The site on the target, a DUF3024 domain-containing protein from Amycolatopsis, posed a problem of mixed chemistry. Its strands and loops presented several arginines among tryptophans and aliphatic side chains, so a binder had to accommodate flexible, positively charged groups while covering the nonpolar surface between them. All structures and binding effects described here were predicted by computation, and none was measured.

Target sequence: MSPIPELQQRQIDRWCERRVPAGQRGEYSVMSRWRGRIVTLVERRAAWASGGAAERPFAQLRYGLDEMWSLYYLADAGRWRPYPRSVPEISPVPLLDDLDRGAETGYFFQWLSPC

Starting sequence of the 81-residue minibinder: MPRISREELRRIFNDYDLRRPAGLREARRELRAAARASGSDEAVRELFVDVYAELFEEDGGGDDPDFVRDAARSWYAELLA

Backbone model:
């Protein structure tokens, strides 16, 4: 049994599913990787010629003991840090919206990068 | 010494759907069996925590080790509740 409300888990998963253009399924995906209260959002690309898939974590959502969600980005030191243009929220939806608005800010990896 | 391997624990984390009842039941069964075979719930819990921390670092890391280990212990308790 997860401490995270089922609706909120589905909201994050559906957001990931909607980030893949229909013509690119099989070559590119956005996935959620769940470790208890911490969910890492990962873009994944099928690798050509190399025989492997590349994964790049681009964001992390954390569900605290206070039942608040926080959004993290991967900073230059290789450390997750709170995204400065976001605040803790009772729902993941405003933070997922912050991700959509933040795609061009340089804090997160691009959704459809070929490398 | 816990009678469950790091590799088996990584499979539980990565391959079981722990957000679904069937995945939860299977994970509980394996963790309880390991605790019984090891003679120590604490030994299995601490290996679980170690493997969780390893996976956290593979996922990007970048947080206080105490926070990570506390999150792992909380999750272990929830899985077995």
């Amino acid at each position: 049994m997860s401490p995270i409300p089922e609706l909120q888990q589905r909201q994050i998963d559906r957001w990931c599913e909607r980030r893949v253009p229909a013509g690119q399924r099989g070559e590119y995906s956005v996935m959620s990787r769940w470790r208890g209260r911490i969910v890492t959002l990962v873009e994944r690309r099928a690798a050509w010629a190399s025989g492997g898939a590349a994964e790049r974590p681009f964001a992390q959502l954390r569900y605290g003991l206070d039942e608040m969600w926080s959004l993290y980005y991967l900073a230059d030191a290789g450390r997750w840090r709170p995204y400065p243009r976001s605040v803790p929220e009772i729902s993941p939806v405003p933070l997922l919206d912050d991700l959509d608005r933040g795609a061009e800010t340089g804090y997160f990896f691009q959704w459809l990068s070929p490398c | 010494m816990p009678r469950i391997s790091r590799e088996e624990l990584r499979r539980i984390f990565n391959d079981y759907d722990l957000r679904r009842p069937a995945g939860l039941r299977e994970a509980r069964r394996e963790l309880r069996a390991a605790a019984r075979a090891s003679g120590s719930d604490e030994a299995v819990r601490e290996l679980f925590v170690d493997v969780y921390a390893e996976l956290f670092e593979e996922d990007g890391g970048g947080d206080d080790p105490d926070f990570v280990r506390d999150a792992a212990r909380s999750w272990y308790a929830e899985l077995l509740a």

In the starting model, the binder's helices 1, 3 and 4 converged on target Arg35, and the loop between helices 3 and 4 reached target Arg62 and Trp80. Nearer the binder's N-terminus, another loop met target Gln9, Asp13 and Trp34, and helix 2 touched target Met1. A script chose the mutations, all of them in the binder. Each candidate was built from and compared with the template, meaning the best design up to that point.

## Candidate 1

Asp59→Ser, in helix 3, sharply decreased predicted affinity. The aspartate had formed salt bridges with target Arg33 and Arg35, and without it the binder could not be placed reliably. Serine is short and uncharged, so it probably left these neighboring positive charges without a counterion.

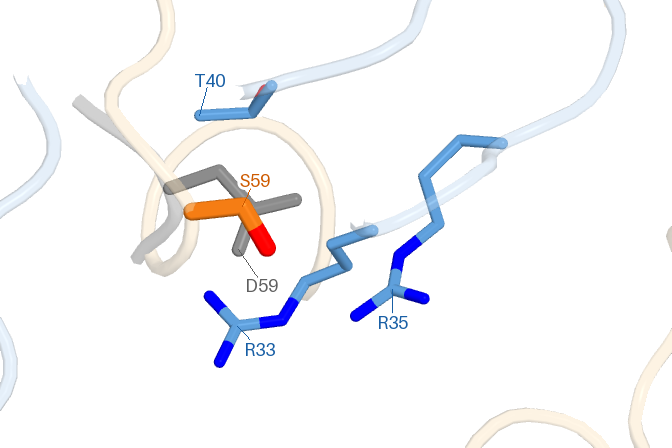
Asp59→Ser overlaid on the template's pose near target Arg33, Arg35 and Thr40, with the old side chain in gray, the new one in orange and target residues in blue. In every panel, a dashed line is a polar contact in that particular model; some don't hold up in repeat predictions, and the text doesn't count them.

## Candidate 2

Leu24→Met, in helix 2, left predicted affinity essentially unchanged. Methionine rested against target Met1 just as leucine had, suggesting that either nonpolar side chain could supply this contact. Leucine was kept.

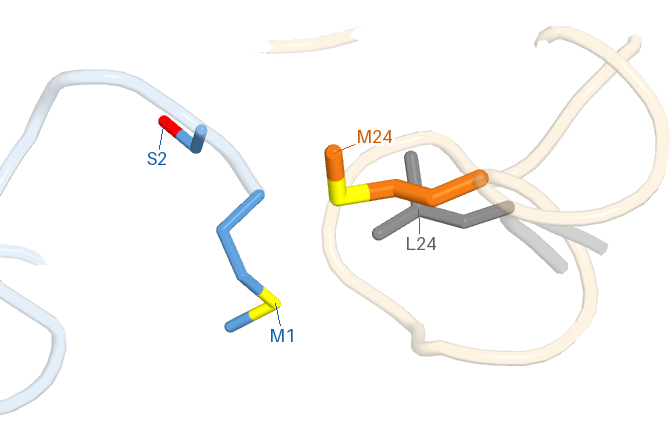
Leu24→Met with target Met1 and Ser2.

## Candidate 3

Gly61→Tyr, in the loop after helix 3, was comparable to the template by the score. The glycine backbone had been hydrogen-bonded to target Trp80, whereas the tyrosine only grazed target Leu74, Gly78, Arg79 and Trp80. Binder Phe56 gained a packing contact with that tryptophan, which may have offset the lost bond. The mutation was not adopted.

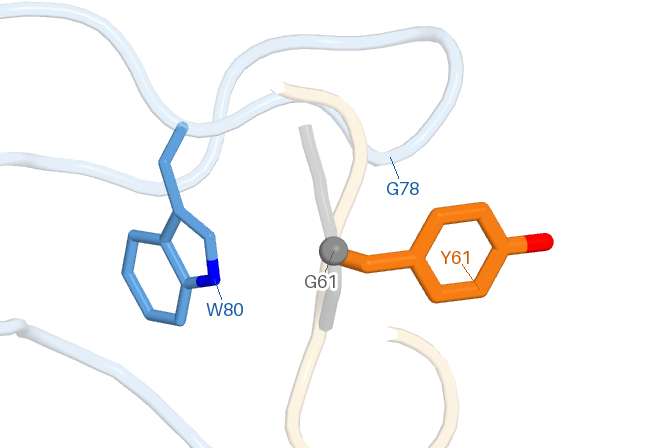
Gly61→Tyr with target Gly78 and Trp80.

## Candidate 4

Gly61→Leu/Trp75→Leu was far inferior by the score, and its binding mode was uncertain. In the template, the loop glycine bonded to target Trp80 through its backbone, and binder Trp75 in helix 4 lay against target Arg35 and Gly36. Since tyrosine had been tolerated at position 61, a need for glycine there was an unlikely explanation. Loss of the flat aromatic face at position 75 may have contributed, but neither leucine was tested alone.

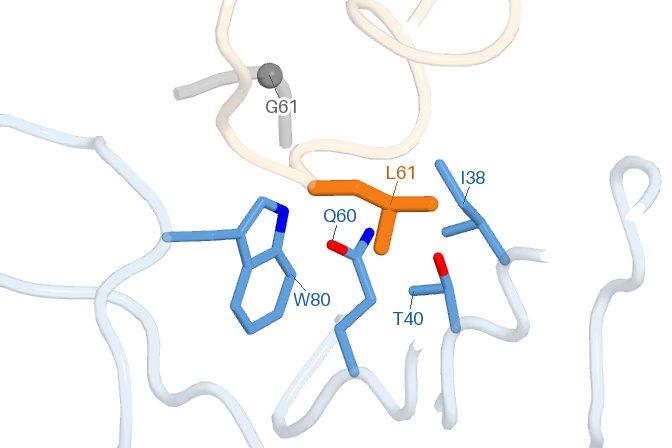
Gly61→Leu overlaid on the template's pose, with target Ile38, Thr40, Gln60 and Trp80.

## Candidate 5

Predicted affinity decreased with Asp15→Gln, in helix 1, and the model no longer settled on a dependable pose. The aspartate had made no persistent contact with the target, so the contacts did not explain the result. Removing a negative charge could have weakened long-range attraction to the arginine-rich site or altered the end of the helix.

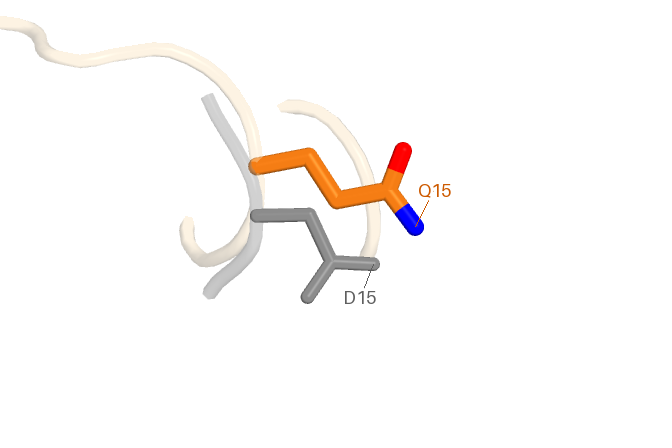
Asp15→Gln, with no target residue near enough to be drawn.

## Candidate 6

Asp59→Asn caused a large decrease in predicted affinity. Asparagine retains the approximate size of aspartate and can form hydrogen bonds, but it cannot reproduce the salt bridges from helix 3 to target Arg33 and Arg35. As with serine, no convincing complex emerged. Together, the two mutations pointed to charge as the important property at this position.

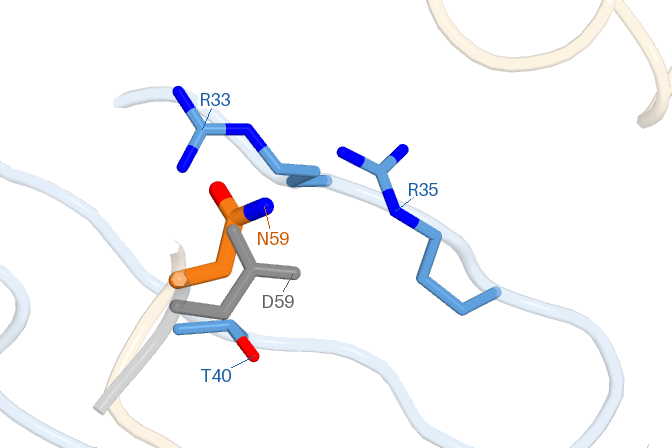
Asp59→Asn overlaid on the template's pose, with target Arg33, Arg35 and Thr40.

## Candidate 7

By the score, Phe56→Lys/Asp59→Tyr, both in helix 3, was much inferior to the template, and the binder's position was left unresolved. The phenylalanine had covered target Ile38, while the aspartate had paired with target Arg33 and Arg35. The candidate thus removed a negative charge and added a positive one near the arginines, besides giving up a hydrophobic contact. Loss of the aspartate might have sufficed, so the effect of lysine remained unknown.

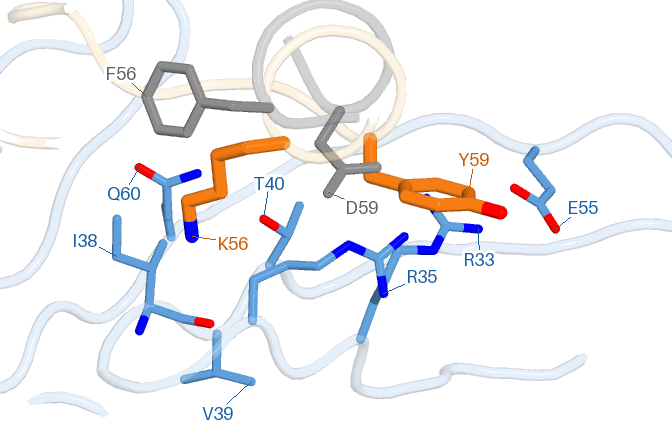
Phe56→Lys/Asp59→Tyr overlaid on the template's pose, with target Arg33, Arg35, Ile38, Val39, Thr40, Glu55 and Gln60.

## Candidate 8

Phe56→Tyr increased predicted affinity. The aromatic ring in helix 3 still packed against target Ile38, and the tyrosine also formed a hydrogen bond with target Gln60. The added hydroxyl probably suited a position where nonpolar surface bordered a polar amide, supplying a new interaction while preserving the old one. This candidate became the template.

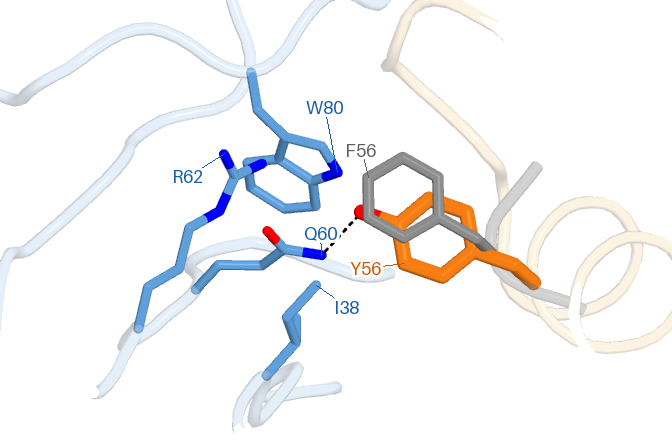
Phe56→Tyr with target Ile38, Gln60, Arg62 and Trp80.

## Candidate 9

With Arg19→Glu/Ala71→Gly, predicted affinity decreased steeply and no pose could be assigned with confidence. Binder Arg19, in the loop after helix 1, had packed against target Gln9 and Trp34 and formed a salt bridge with target Asp13. Binder Ala71, in helix 4, had only brushed target Ile38. Glutamate would be expected to repel the target's aspartate, and glycine tends to destabilize helices, so either mutation or both could have been responsible.

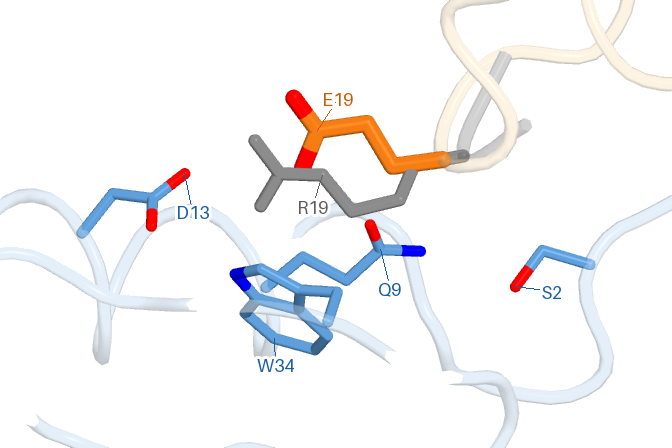
Arg19→Glu overlaid on the template's pose, with target Ser2, Gln9, Asp13 and Trp34.

## Candidate 10

Asp63→Lys, in the loop between helices 3 and 4, was markedly inferior by the score. The aspartate had formed a salt bridge with target Arg62, whereas the lysine variant had no well-defined position on the target. Reversing the charge presumably turned an attraction into a repulsion. No neutral replacement was tested to separate the cost of the lost bridge from that of the added positive charge.

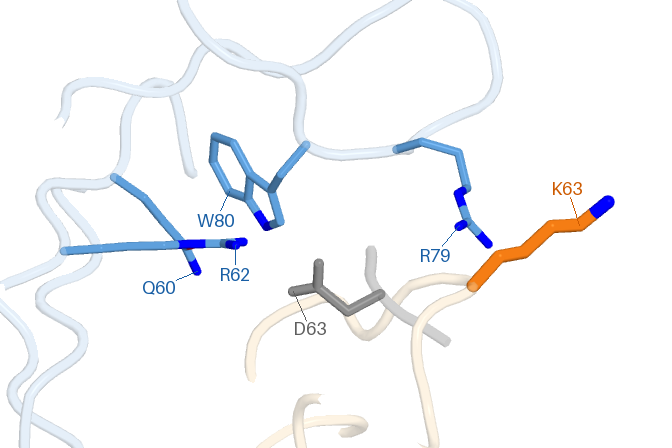
Asp63→Lys overlaid on the template's pose, with target Gln60, Arg62, Arg79 and Trp80.

## Candidate 11

Trp75→Phe, in helix 4, proved superior by the score. Tryptophan had lain against target Arg35 and Gly36, while phenylalanine retained only the contact with the glycine. The hydrogen bond from binder Asn14 to target Arg35 also disappeared, so the contacts did not account for the gain. The smaller ring may have fitted more easily against the target's loop. The mutation was carried forward alongside Tyr56.

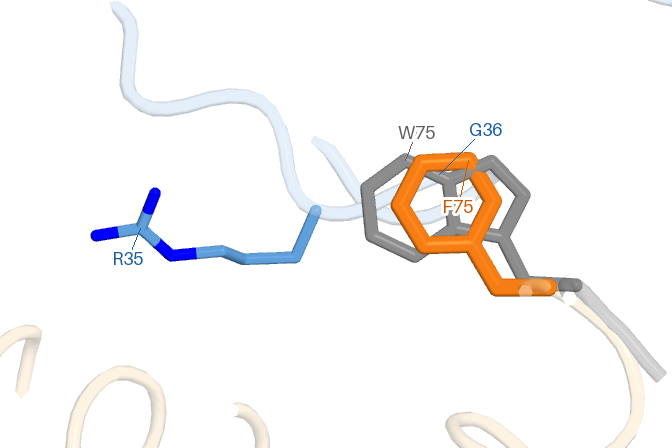
Trp75→Phe with target Arg35 and Gly36.

## Candidate 12

Tyr16→Ile made no appreciable difference to predicted affinity. Neither side chain engaged the target consistently from this position in the loop after helix 1, in keeping with its tolerance of a change from aromatic to branched aliphatic. The template retained tyrosine.

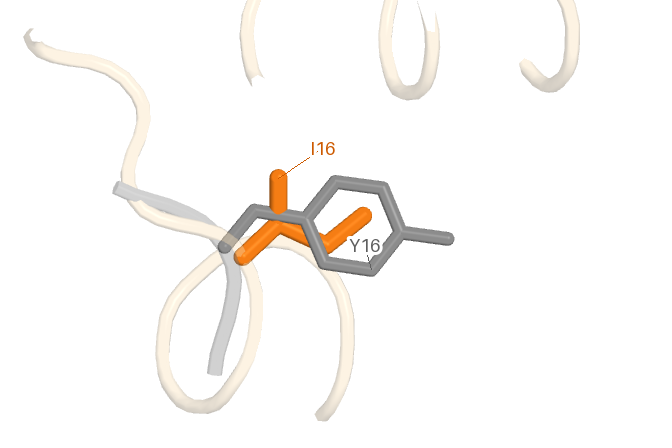
Tyr16→Ile, with no target residue in drawing range.

## Candidate 13

Asp59→Glu/Ser74→Gln produced a large increase in predicted affinity. In the current template, binder Asp59 in helix 3 packed against target Arg33 but formed a salt bridge only with target Arg35. Glutamate kept the packing and bridged both arginines, plausibly because its extra methylene extended the reach of the same charge. In helix 4, glutamine packed against target Leu65, where serine had had no lasting partner.

The surroundings of target Arg35 also changed. It gained a hydrogen bond from the backbone of binder Phe13, recovered its bond with binder Asn14 and came into contact with binder Phe75, while losing contact with binder Leu55. The gain could not be apportioned between the two mutations, and both entered the template.

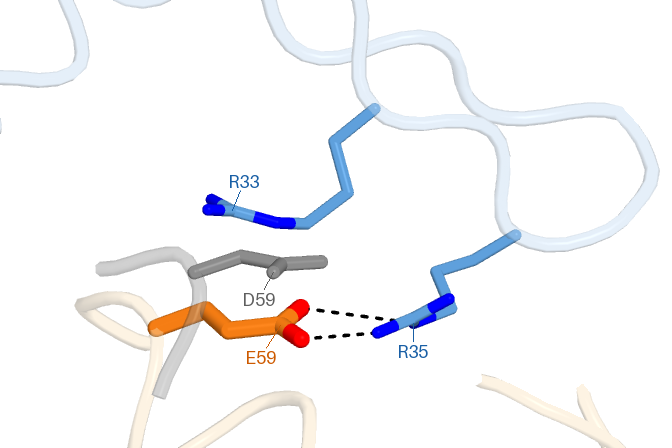
Asp59→Glu with target Arg33 and Arg35.

## Candidate 14

Predicted affinity held roughly steady after Phe75→Tyr in helix 4. Both rings lay against target Arg35 and Gly36, although the adjacent binder Gln74 lost its contact with target Leu65. In contrast to position 56, the added hydroxyl formed no hydrogen bond with the target, which may explain why it brought no benefit. Phenylalanine stayed in place.

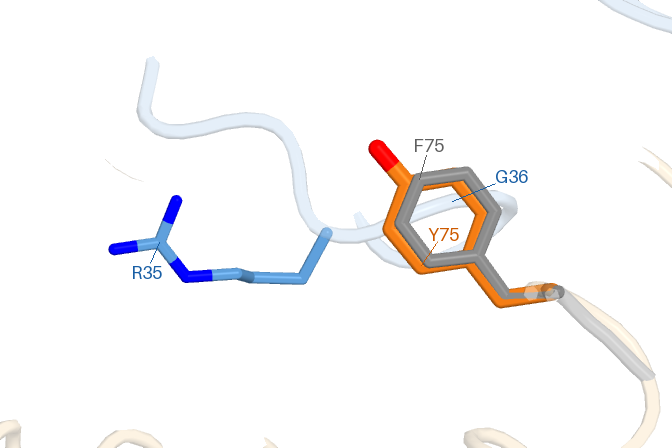
Phe75→Tyr with target Arg35 and Gly36.

## Candidate 15

Leu24→Met, now made in the updated template, was again about equivalent by the score. From helix 2, methionine contacted target Ser2 as well as target Met1, the only partner of leucine. Extra contact with a chain terminus, which is often mobile, apparently counted for little, and the mutation was not retained.

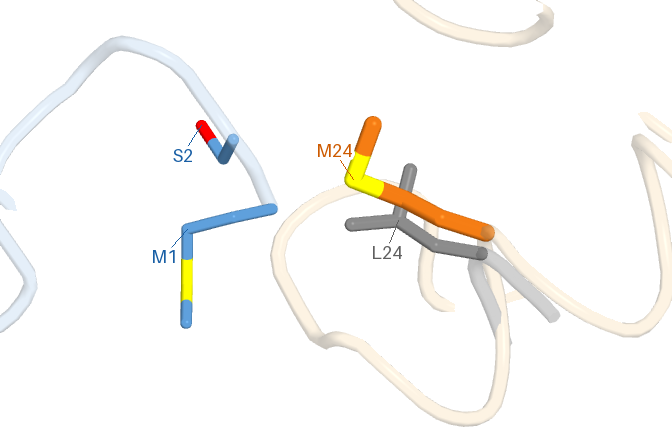
Leu24→Met beside target Met1 and Ser2.

## Candidate 16

Phe13→Leu/Asp15→Glu, both in helix 1, neither increased nor decreased predicted affinity to a clear degree. Binder position 13 bonded to target Arg35 through its backbone, which leucine did as readily as phenylalanine. Glutamate at position 15, like aspartate, made no stable target contact. Its apparent tolerance, set against the decrease with glutamine, was consistent with a role for negative charge, although the template and the accompanying mutation differed. Neither change was kept.

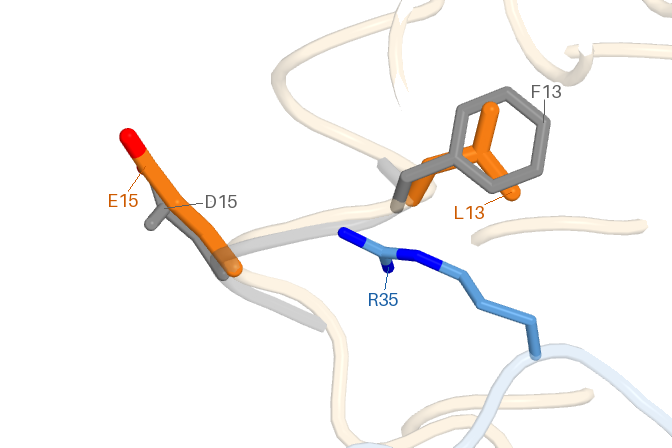
Phe13→Leu/Asp15→Glu with target Arg35.

## Candidate 17

Arg28→Trp, in helix 2, was inferior by the score. The arginine had made only glancing contact with target Met1, and tryptophan found no regular partner on the target. Elsewhere, binder Gln74 lost its packing against target Leu65, but the same loss had been harmless with Phe75→Tyr. The contacts therefore offered no clear explanation, and arginine was retained.

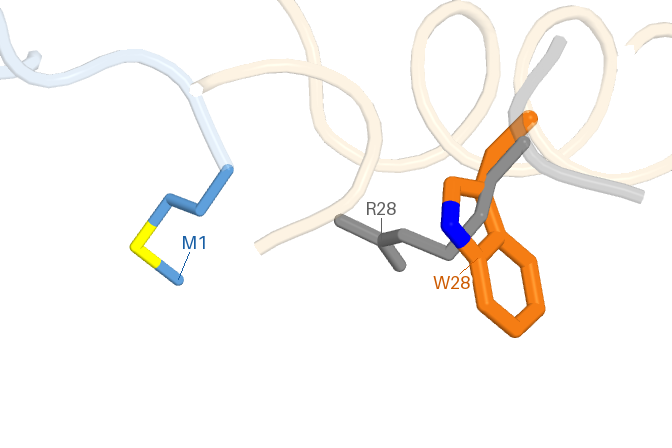
Arg28→Trp with target Met1.

## Candidate 18

Phe67→Trp, in helix 4, had little effect on predicted affinity. Each ring packed against target Ile38 and Arg62. The larger indole was accommodated but reached no new partner, suggesting that phenylalanine already covered the useful surface. The template was left as it stood.

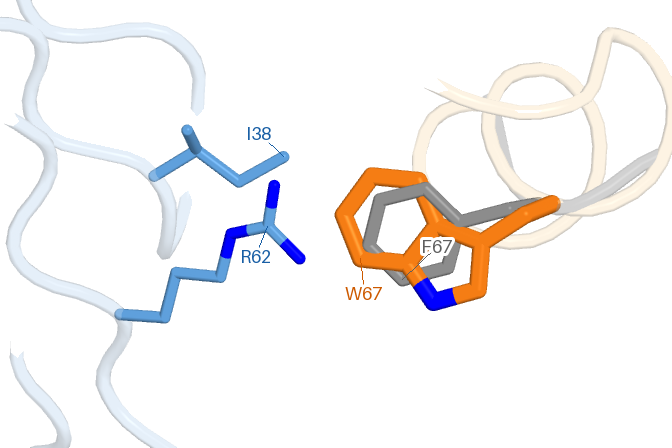
Phe67→Trp with target Ile38 and Arg62.

## The resulting design and the site's preferences

The best design overall was candidate 13, which differed from the start by Phe56→Tyr/Asp59→Glu/Ser74→Gln/Trp75→Phe. It was far superior to the starting design by the score, and its interface was predicted with confidence.

Final sequence: MPRISREELRRIFNDYDLRRPAGLREARRELRAAARASGSDEAVRELFVDVYAELYEEEGGGDDPDFVRDAARQFYAELLA

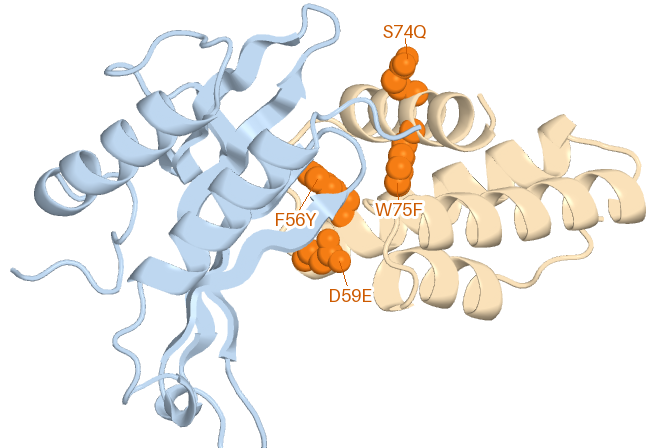
The whole final complex, with the target in pale blue, the binder in pale orange and the side chains that differ from the start as orange spheres.

The predictions favored a binder that answered the target's arginines with carboxylates. The clearest requirement was an acid at binder position 59, facing target Arg33 and Arg35, and the best design used glutamate there together with binder Gln74 against target Leu65. Binder Asp63 paired with target Arg62, and binder Glu78, which was never varied, paired with target Arg37. Opposite target Asp13 the polarity was reversed, and the model placed binder Arg19 there, although its contribution was not isolated.

Around these charges, the predictions favored aromatic side chains. Tyrosine at binder position 56 covered target Ile38 while bonding to target Gln60. At position 75, phenylalanine was preferred to tryptophan beside target Arg35 and Gly36, and tyrosine served about as well as phenylalanine. Position 67 accepted phenylalanine or tryptophan. Hydrogen bonds completed the modelled interface, with binder Asn14, Tyr52 and the backbone of Phe13 holding target Arg35, and the backbones of binder Gly61 and Gly62 holding target Trp80.

The predictions disfavored neutral residues at binder position 59, a positive charge at 63 and, less strongly and for unclear reasons, glutamine at 15 and tryptophan at 28. The paired mutations Gly61→Leu/Trp75→Leu and Arg19→Glu/Ala71→Gly were also strongly disfavored. Added bulk or light extra contact at positions 24, 61 and 67 brought no predicted benefit.